# Nanobody edits at the interface with ThiS

The target was the thiamine biosynthesis protein ThiS from Coprobacter secundus.

Target sequence: MKTITLNHQEMQIQEDCTLARLLEDKGLNGGGIAAAVNNRVIPRKDWDVTLLNDNDKVTVIRATCGG

Starting nanobody, numbered sequentially along the chain: QVQLVESGGGLVQAGGTLKLSCAASGSDFIVYEMAWYRQAPGKQRELVASIDLFERIIYADSVKGRFTISKDNAENTLYLRMNSLKPEDTAVYYCKAIVYQDDDDYHYWGQGTQVTVSS

Here is the predicted structure of the unmutated complex.
């Protein structure tokens, strides 16, 4: 098991958990959602190949129209 | 604090190519959007190109087909490849970033890099 944070909330994940799997399990994989790992944005096309590591910081950002 | 550092400007002949870079550095920030603006003497600063965290890209009509914006997310570095340069592209080019930091949005500007296109 690995420990990560998702929007400041600690949680346990399996050793082979990808960003895509995490976001799917949390229902955070819909349109208009961006994600960062350790403050670096991960484009959606790379979510399924981004392996999460122990102590990673995951931030989910919901887009709004306008800045 | 976030710092933006531009590089790659200079003097080039019309029809030439330049590549601008802008590195964003600092702690605990996530880049929402980065953009290139330019300002020619006696004119207002204008958007050249932007790219956001969904990789949506906007170009000014005057540069479409000649300029290409791109971003390296791992390095938080923005690029502008400028092809087929014209004297009217002469300006100071500024990097701008909108970042998420401390639960809020912040706007940062670089100091600019001069691009001069001679005929």
């Amino acid at each position: 098991m690995k420990t990560i944070t998702l929007n400041h909330q600690e949680m346990q994940i399996q050793e082979d958990c990808t960003l895509a799997r995490l976001l799917e399990d949390k229902g955070l994989n819909g349109g208009g959602i961006a994600a960062a790992v350790n403050n670096r944005v991960i484009p959606r096309k790379d979510w399924d190949v981004t392996l999460l590591n122990d102590n990673d910081k995951v931030t989910v950002i919901r887009a709004t129209c306008g800045g | 604090q976030v710092q933006l550092v531009e590089s790659g400007g200079g003097l080039v002949q019309a029809g030439g190519t330049l590549k601008l870079s802008c590195a964003a550095s600092g702690s605990d920030f996530i880049v929402y959007e980065m953009a290139w603006y330019r300002q020619a003497p006696g004119k207002q600063r204008e958007l050249v190109a932007s790219i956001d965290l969904f990789e949506r890209i906007i170009y000014a009509d005057s540069v479409k087909g000649r300029f290409t914006i791109s971003k390296d997310n791992a390095e938080n570095t923005l690029y502008l490849r400028m092809n087929s340069l014209k004297p009217e592209d002469t300006a100071v080019y500024y990097c701008k970033a909108i970042v998420y930091q401390d639960d809020d949005d912040y706007h940062y500007w670089g100091q600019g890099t001069q691009v001069t296109v001679s005929s």

All structures and effects reported here came from computational prediction, and none was measured.

## CDR1 and the target's strands

The first trial changed binder Ile30 to Phe and Tyr32 to Asn, and the predicted interface was far less stable. In the parent sequence, Ile30 lay against target Ala36, Asn39, Thr59 and Ile61, while Tyr32 also rested on Ile61. The variant could not be placed reliably. Asn is small and polar, and plausibly a poor partner for an exposed isoleucine, but the edits were not tested separately.

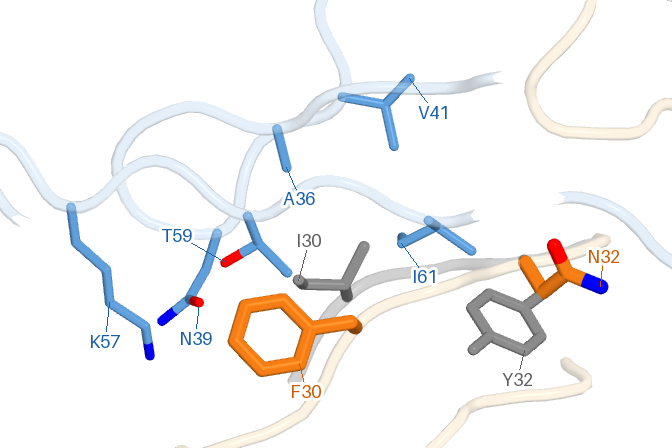
Ile30 to Phe and Tyr32 to Asn, overlaid on the parent pose near target Ala36, Asn39, Thr59 and Ile61, with old side chains gray, new ones orange and target residues blue. Dashes in these pictures mark polar contacts in a single prediction; the text goes by what most predictions agree on, which may be fewer bonds.

With Phe29 to Ser and Ile30 to Gln in place, the binder was predicted to bind far worse. Binder Phe29 had only grazed target Asn39, whereas Ile30 had covered a largely nonpolar patch. No dependable pose emerged. Burying the amide of Gln on that patch without hydrogen-bond partners could be costly, although losing the Phe29 ring may also have mattered.

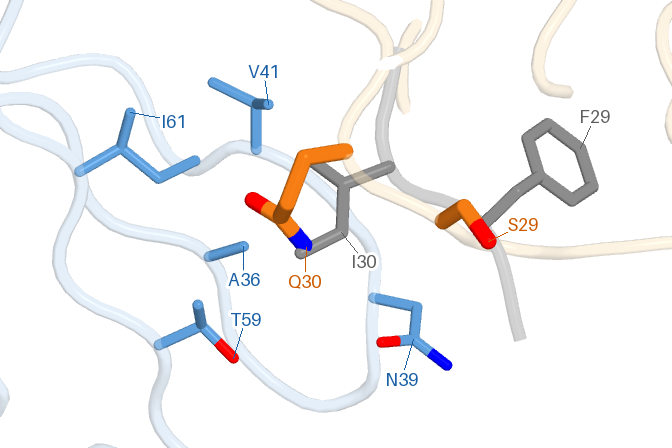
Ile30 to Gln and Phe29 to Ser, overlaid on the parent pose near target Ala36, Asn39, Thr59 and Ile61.

Changing Val31 to Lys and Phe54 to Val was expected to make binding much weaker. Binder Val31 had lightly touched target Val41, and Phe54, in CDR2, had spread across target Gly32, Ile33, Ala34 and Ala63. The variant's placement was uncertain. Glycine and alanine leave a shallow surface that a broad ring can cover more fully than Val, and the new Lys may also have brought charge near a hydrophobic residue.

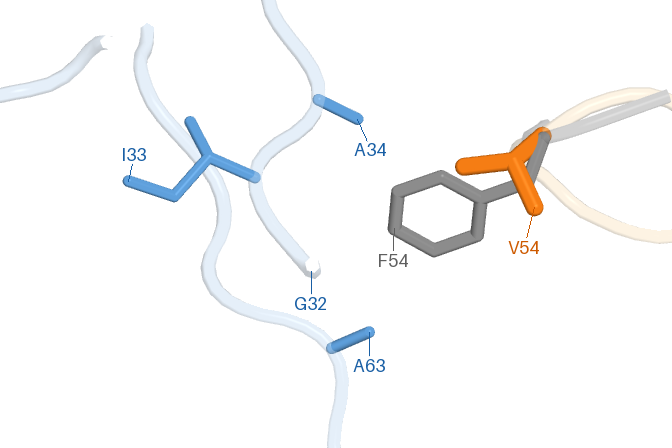
Phe54 to Val, overlaid on the parent pose beside target Gly32, Ile33, Ala34 and Ala63.

After Asp28 to Leu and Asp105 to Glu, the modelled interface was far less stable. Binder Asp28 had made marginal contact with target Asn39 and Lys57, and Asp105, in CDR3, had no consistent contact. No reliable pose was found. Leu removed a negative charge near a target lysine, but such faint contacts did not explain so large a loss.

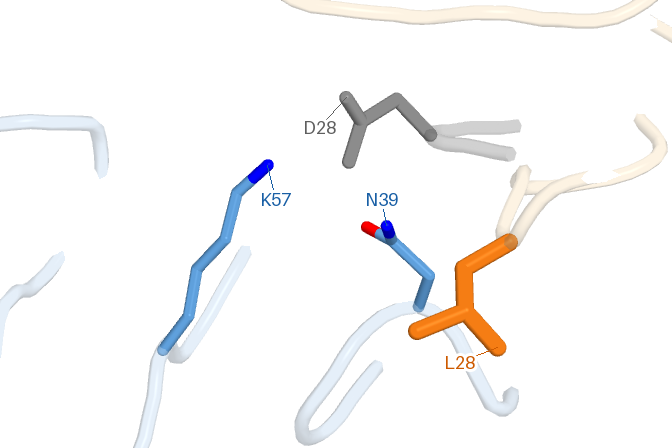
Asp28 to Leu, shown with target Asn39 and Lys57.

A binder carrying Ile30 to Val and Asp103 to Tyr was predicted to bind much worse. Val is one carbon shorter than Ile and may have filled the space by target Ala36, Thr59 and Ile61 less well. Binder Asp103 had not engaged the target steadily. With no trustworthy pose for the variant, the cause remained open.

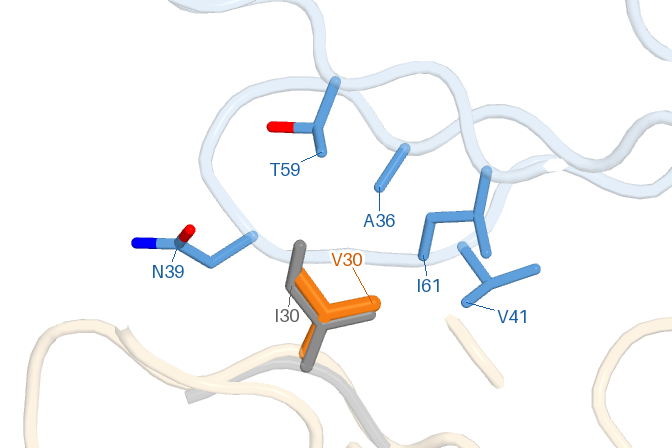
Ile30 to Val, shown with target Ala36, Asn39, Val41, Thr59 and Ile61.

The edits Phe29 to Thr and Tyr32 to Leu gave reason to expect weaker binding. Leu kept a hydrophobic side chain at the position that had met target Ile61, while Thr replaced a ring at the fringe of the interface, near target Asn39. The complex was not modelled with confidence, so neither new side chain could be assigned contacts.

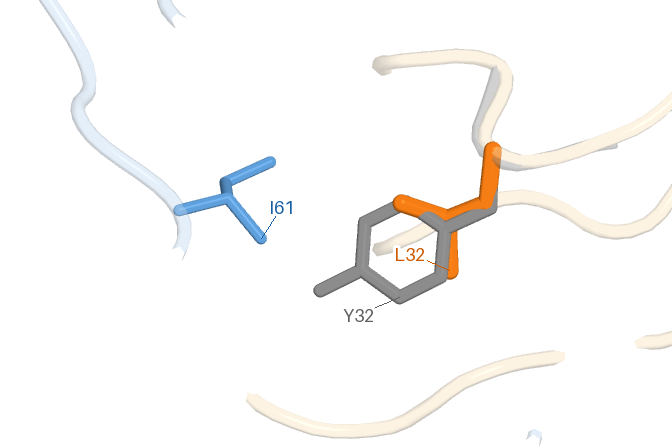
Tyr32 to Leu, shown with target Ile61.

The interface after Ile30 to Phe and Asp105 to Glu was predicted to be about as stable as before. Binder Phe30 kept the contacts of Ile and added target Val41, while Glu105 stayed out of steady contact. The pose shifted. Binder Asp28 hydrogen-bonded to target Asn39 through a backbone group, Tyr100 reached target Ile61, and Asp103 hydrogen-bonded to the backbone of target His8. In exchange, binder Leu53 left target Val41 and Ile61, and Glu55 left target Pro43.

Gains and losses appeared to cancel, and the parent sequence was kept. Since both edits were tolerated here, suspicion for the earlier losses fell on their respective partners, Tyr32 to Asn and Asp28 to Leu.

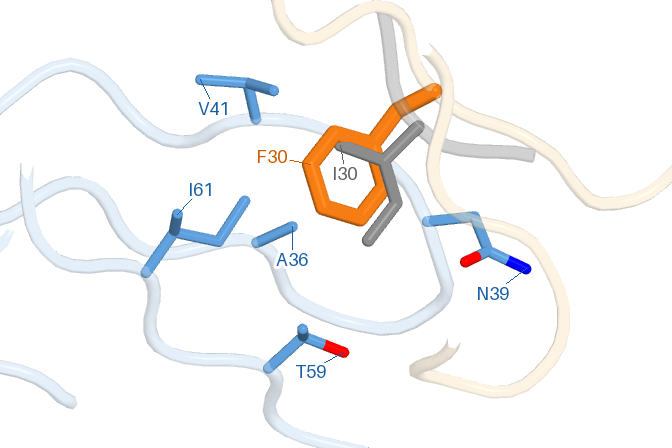
Ile30 to Phe, shown with target Ala36, Asn39, Val41, Thr59 and Ile61.

## Where CDR1 and CDR2 meet the target

With Tyr32 to Phe and Phe54 to Leu, the binder was predicted to bind far worse. The first edit removed only a hydroxyl from the ring against target Ile61. The second replaced the flat ring over target Gly32, Ile33, Ala34 and Ala63 with a smaller, branched group. No convincing pose resulted, and the edits together suggested that remaining hydrophobic was not enough.

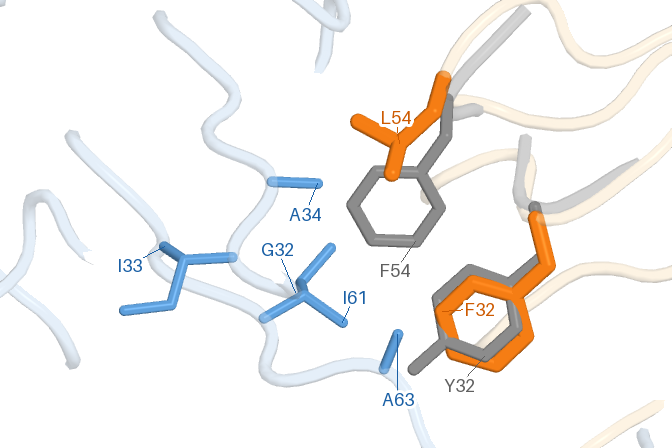
Phe54 to Leu and Tyr32 to Phe, overlaid on the parent pose near target Gly32, Ile33, Ala34, Ile61 and Ala63.

Combining Ile30 to Val with Phe54 to Leu was expected to weaken binding greatly. These edits trimmed the two binder side chains with the broadest reach, one around target Ala36 and the other around target Ala34. The variant again lacked a reliable placement. Each edit had already appeared in a variant with a large predicted loss, consistent with a need for bulk at these positions.

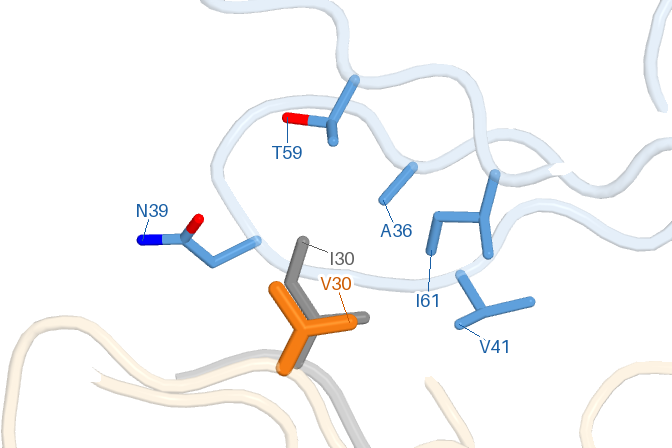
Ile30 to Val, overlaid on the parent pose near target Ala36, Asn39, Thr59 and Ile61.

Following Asp28 to Tyr and Val31 to Tyr, the computed interface was much less stable. Both binder positions had only skimmed the target, the first at Asn39 and Lys57 and the second at Val41. Large rings might have crowded this edge or reshaped CDR1, but no secure pose was available to check this. Like Leu before it, Tyr also removed the charge at position 28.

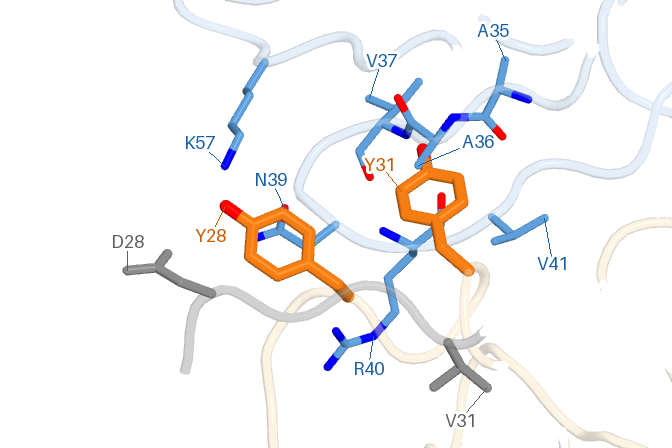
Val31 to Tyr and Asp28 to Tyr, overlaid on the parent pose near target Ala36, Asn39, Arg40, Val41 and Lys57.

With Tyr32 to Leu and Leu53 to Val in place, the binder was predicted to bind far better. Binder Leu32 kept the contact with target Ile61. Val53 still met target Ala34 and Val41 but no longer touched Ile61, which binder Tyr100 now reached. The smaller side chains may have let the loops settle more comfortably around Ile61. Leu32 had accompanied a predicted loss when paired with Thr29, so its effect had to be read alongside its partner edit. This variant became the parent sequence.

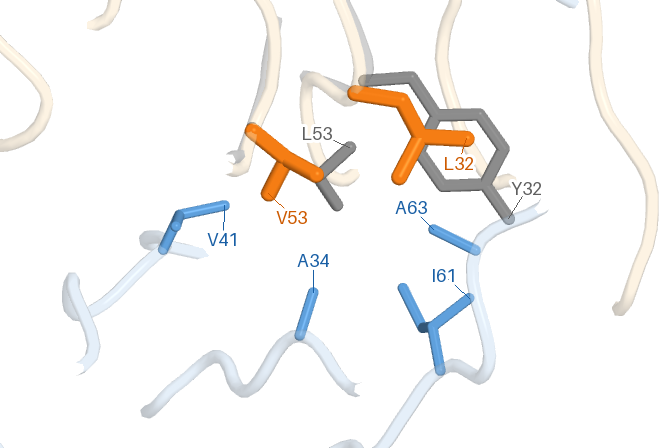
Leu53 to Val and Tyr32 to Leu, shown with target Ala34, Val41, Ile61 and Ala63.

Changing Val53 to Ile and Ile58 to Asn was expected to make binding weaker. Binder Ile53 touched target Ala34 and Val41 just as Val had, and position 58 had no regular target contact in either form. The contacts therefore did not explain the decline. The extra carbon may have fitted poorly, or Asn58 may have disturbed the support for CDR2.

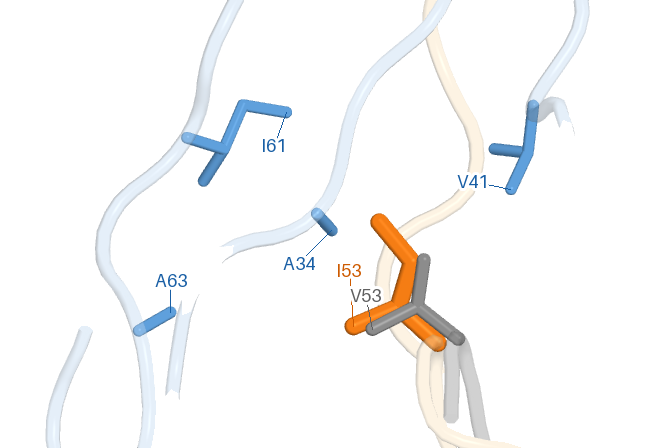
Val53 to Ile, shown with target Ala34, Val41, Ile61 and Ala63.

## The rim of the interface and CDR3

The interface after Phe29 to Gly and Ile98 to Gly was predicted to be far less stable. Binder position 29 still brushed target Asn39, position 98 remained without steady contact, and the only loss was binder Glu55 against target Pro43. That change seemed too small to account for the result. Glycine removes side-chain packing and frees the backbone, so the edits may have loosened the binder's own loops.

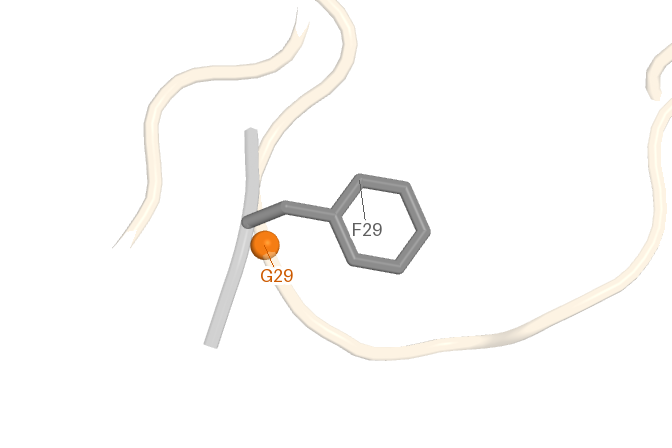
Phe29 to Gly, with no target residue near enough to be drawn.

With Ile30 to Tyr and Arg56 to Phe, the binder was predicted to bind much worse. In the parent sequence, Ile30 occupied the patch around target Ala36, and Arg56 lay against target Cys65. The variant had no well-defined pose. Phe30 had been tolerated in the starting design, so ring size alone was an incomplete explanation. The added hydroxyl, the changed parent or the loss of Arg56 could each have contributed.

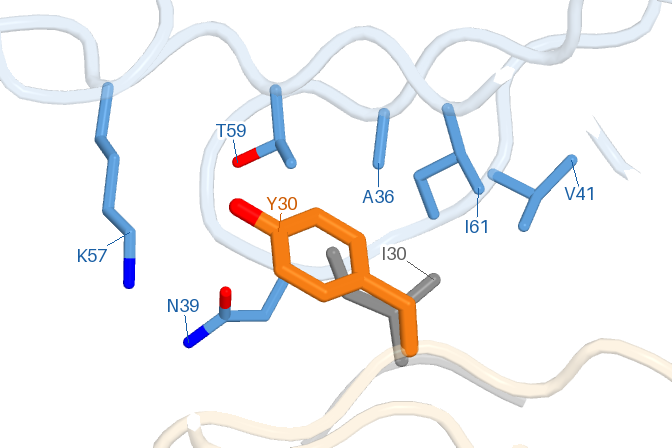
Ile30 to Tyr, overlaid on the parent pose near target Ala36, Asn39, Thr59 and Ile61.

The pair Val53 to Ile and Glu55 to Tyr gave reason to expect far weaker binding. Binder Ile53 again retained target Ala34 and Val41, but Tyr55 lost the contact that Glu had made with target Pro43 and formed no stable replacement. The larger decline than in the previous Ile53 trial hinted at a cost from Tyr55, although that comparison also differed at position 58.

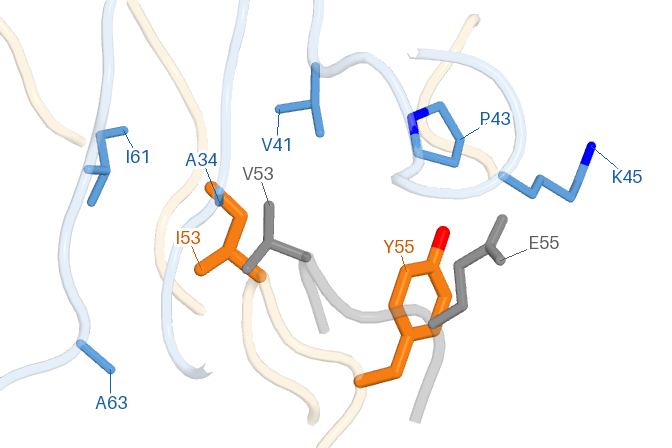
Val53 to Ile and Glu55 to Tyr, shown with target Ala34, Val41, Pro43 and Lys45.

After Phe29 to Leu and Phe54 to Asp, the modelled interface was less stable. Binder Leu29 only grazed target Asn39, as Phe had. Asp54 gave up the ring's packing on target Gly32, Ile33, Ala34, Ala63 and Cys65, and instead hydrogen-bonded to the backbone of target Arg44. Binder Glu55 gained a salt bridge with target Lys45, while the backbone hydrogen bond between binder Ala74 and target Arg40 disappeared. The new polar contacts apparently did not repay these losses.

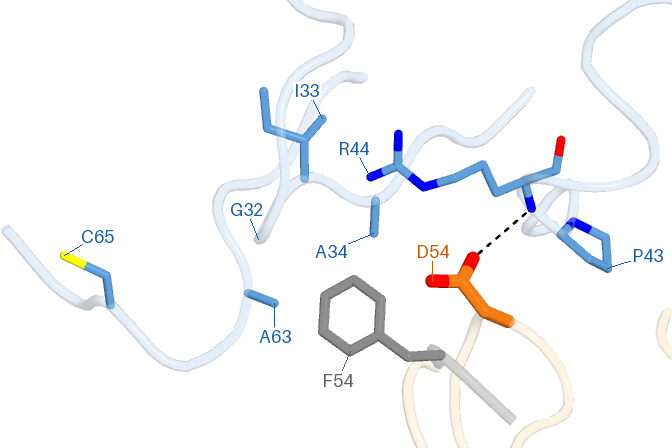
Phe54 to Asp, shown with target Gly32, Ile33, Ala34, Arg44, Ala63 and Cys65.

With Tyr100 to Leu and Asp105 to Pro in CDR3, the binder was predicted to bind better. Leu100 lost the contact of Tyr with target Ile61, and position 105 still made no steady contact. Elsewhere, binder Phe54 gained target Arg62 and framework Asn73 gained target Val41, while Ile30 left target Ile61 and Glu55 left target Pro43. The benefit thus appeared indirect, perhaps from Pro restricting CDR3 or Leu allowing the binder to reseat. Both edits were carried forward.

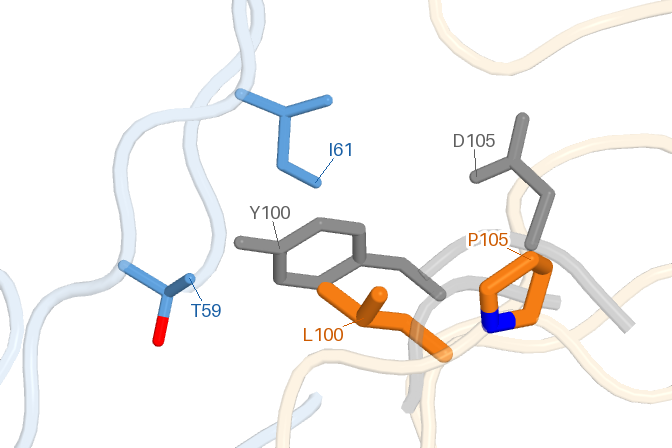
Tyr100 to Leu and Asp105 to Pro, shown with target Thr59 and Ile61.

## The resulting interface

The best design carried Tyr32 to Leu, Leu53 to Val, Tyr100 to Leu and Asp105 to Pro. It was predicted to bind far better than the starting nanobody, with moderate confidence in the modelled interface.

Final sequence: QVQLVESGGGLVQAGGTLKLSCAASGSDFIVLEMAWYRQAPGKQRELVASIDVFERIIYADSVKGRFTISKDNAENTLYLRMNSLKPEDTAVYYCKAIVLQDDDPYHYWGQGTQVTVSS

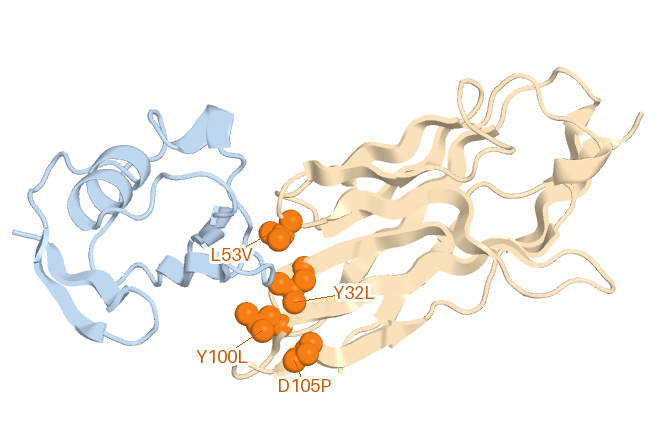
The final complex, with the target pale blue, the binder pale orange and side chains that differ from the start as orange spheres.

The predictions favored hydrophobic coverage of the target's strands, with side chains matched to each site. Binder position 54 favored Phe, spanning target Gly32, Ile33, Ala34, Ile61, Arg62 and Ala63. Position 30 favored Ile against target Ala36, Asn39 and Thr59, with Phe tolerated in one setting. Compact aliphatic residues worked together between them: Leu32 on target Ile61, and Val53 on target Ala34, Val41 and Ile61.

Around this core, binder framework residues Asn73 and Asn76 rested on target Val41 and Arg40, respectively, and Ala74 made a backbone hydrogen bond to Arg40. Binder Asp103 hydrogen-bonded to target His8, while Leu100 and Pro105 were favored as a pair without steady contacts of their own.

The predictions disfavored variants with smaller or charged residues at binder position 54, Val, Gln or Tyr at 30, Asn at 32, Ile at 53, Tyr at 55, or Gly at 29 and 98. They also favored keeping Asp28, Phe29 and Val31, despite their light contact with the target. Because every trial changed two residues, these preferences were better supported as combinations than as rules for single positions.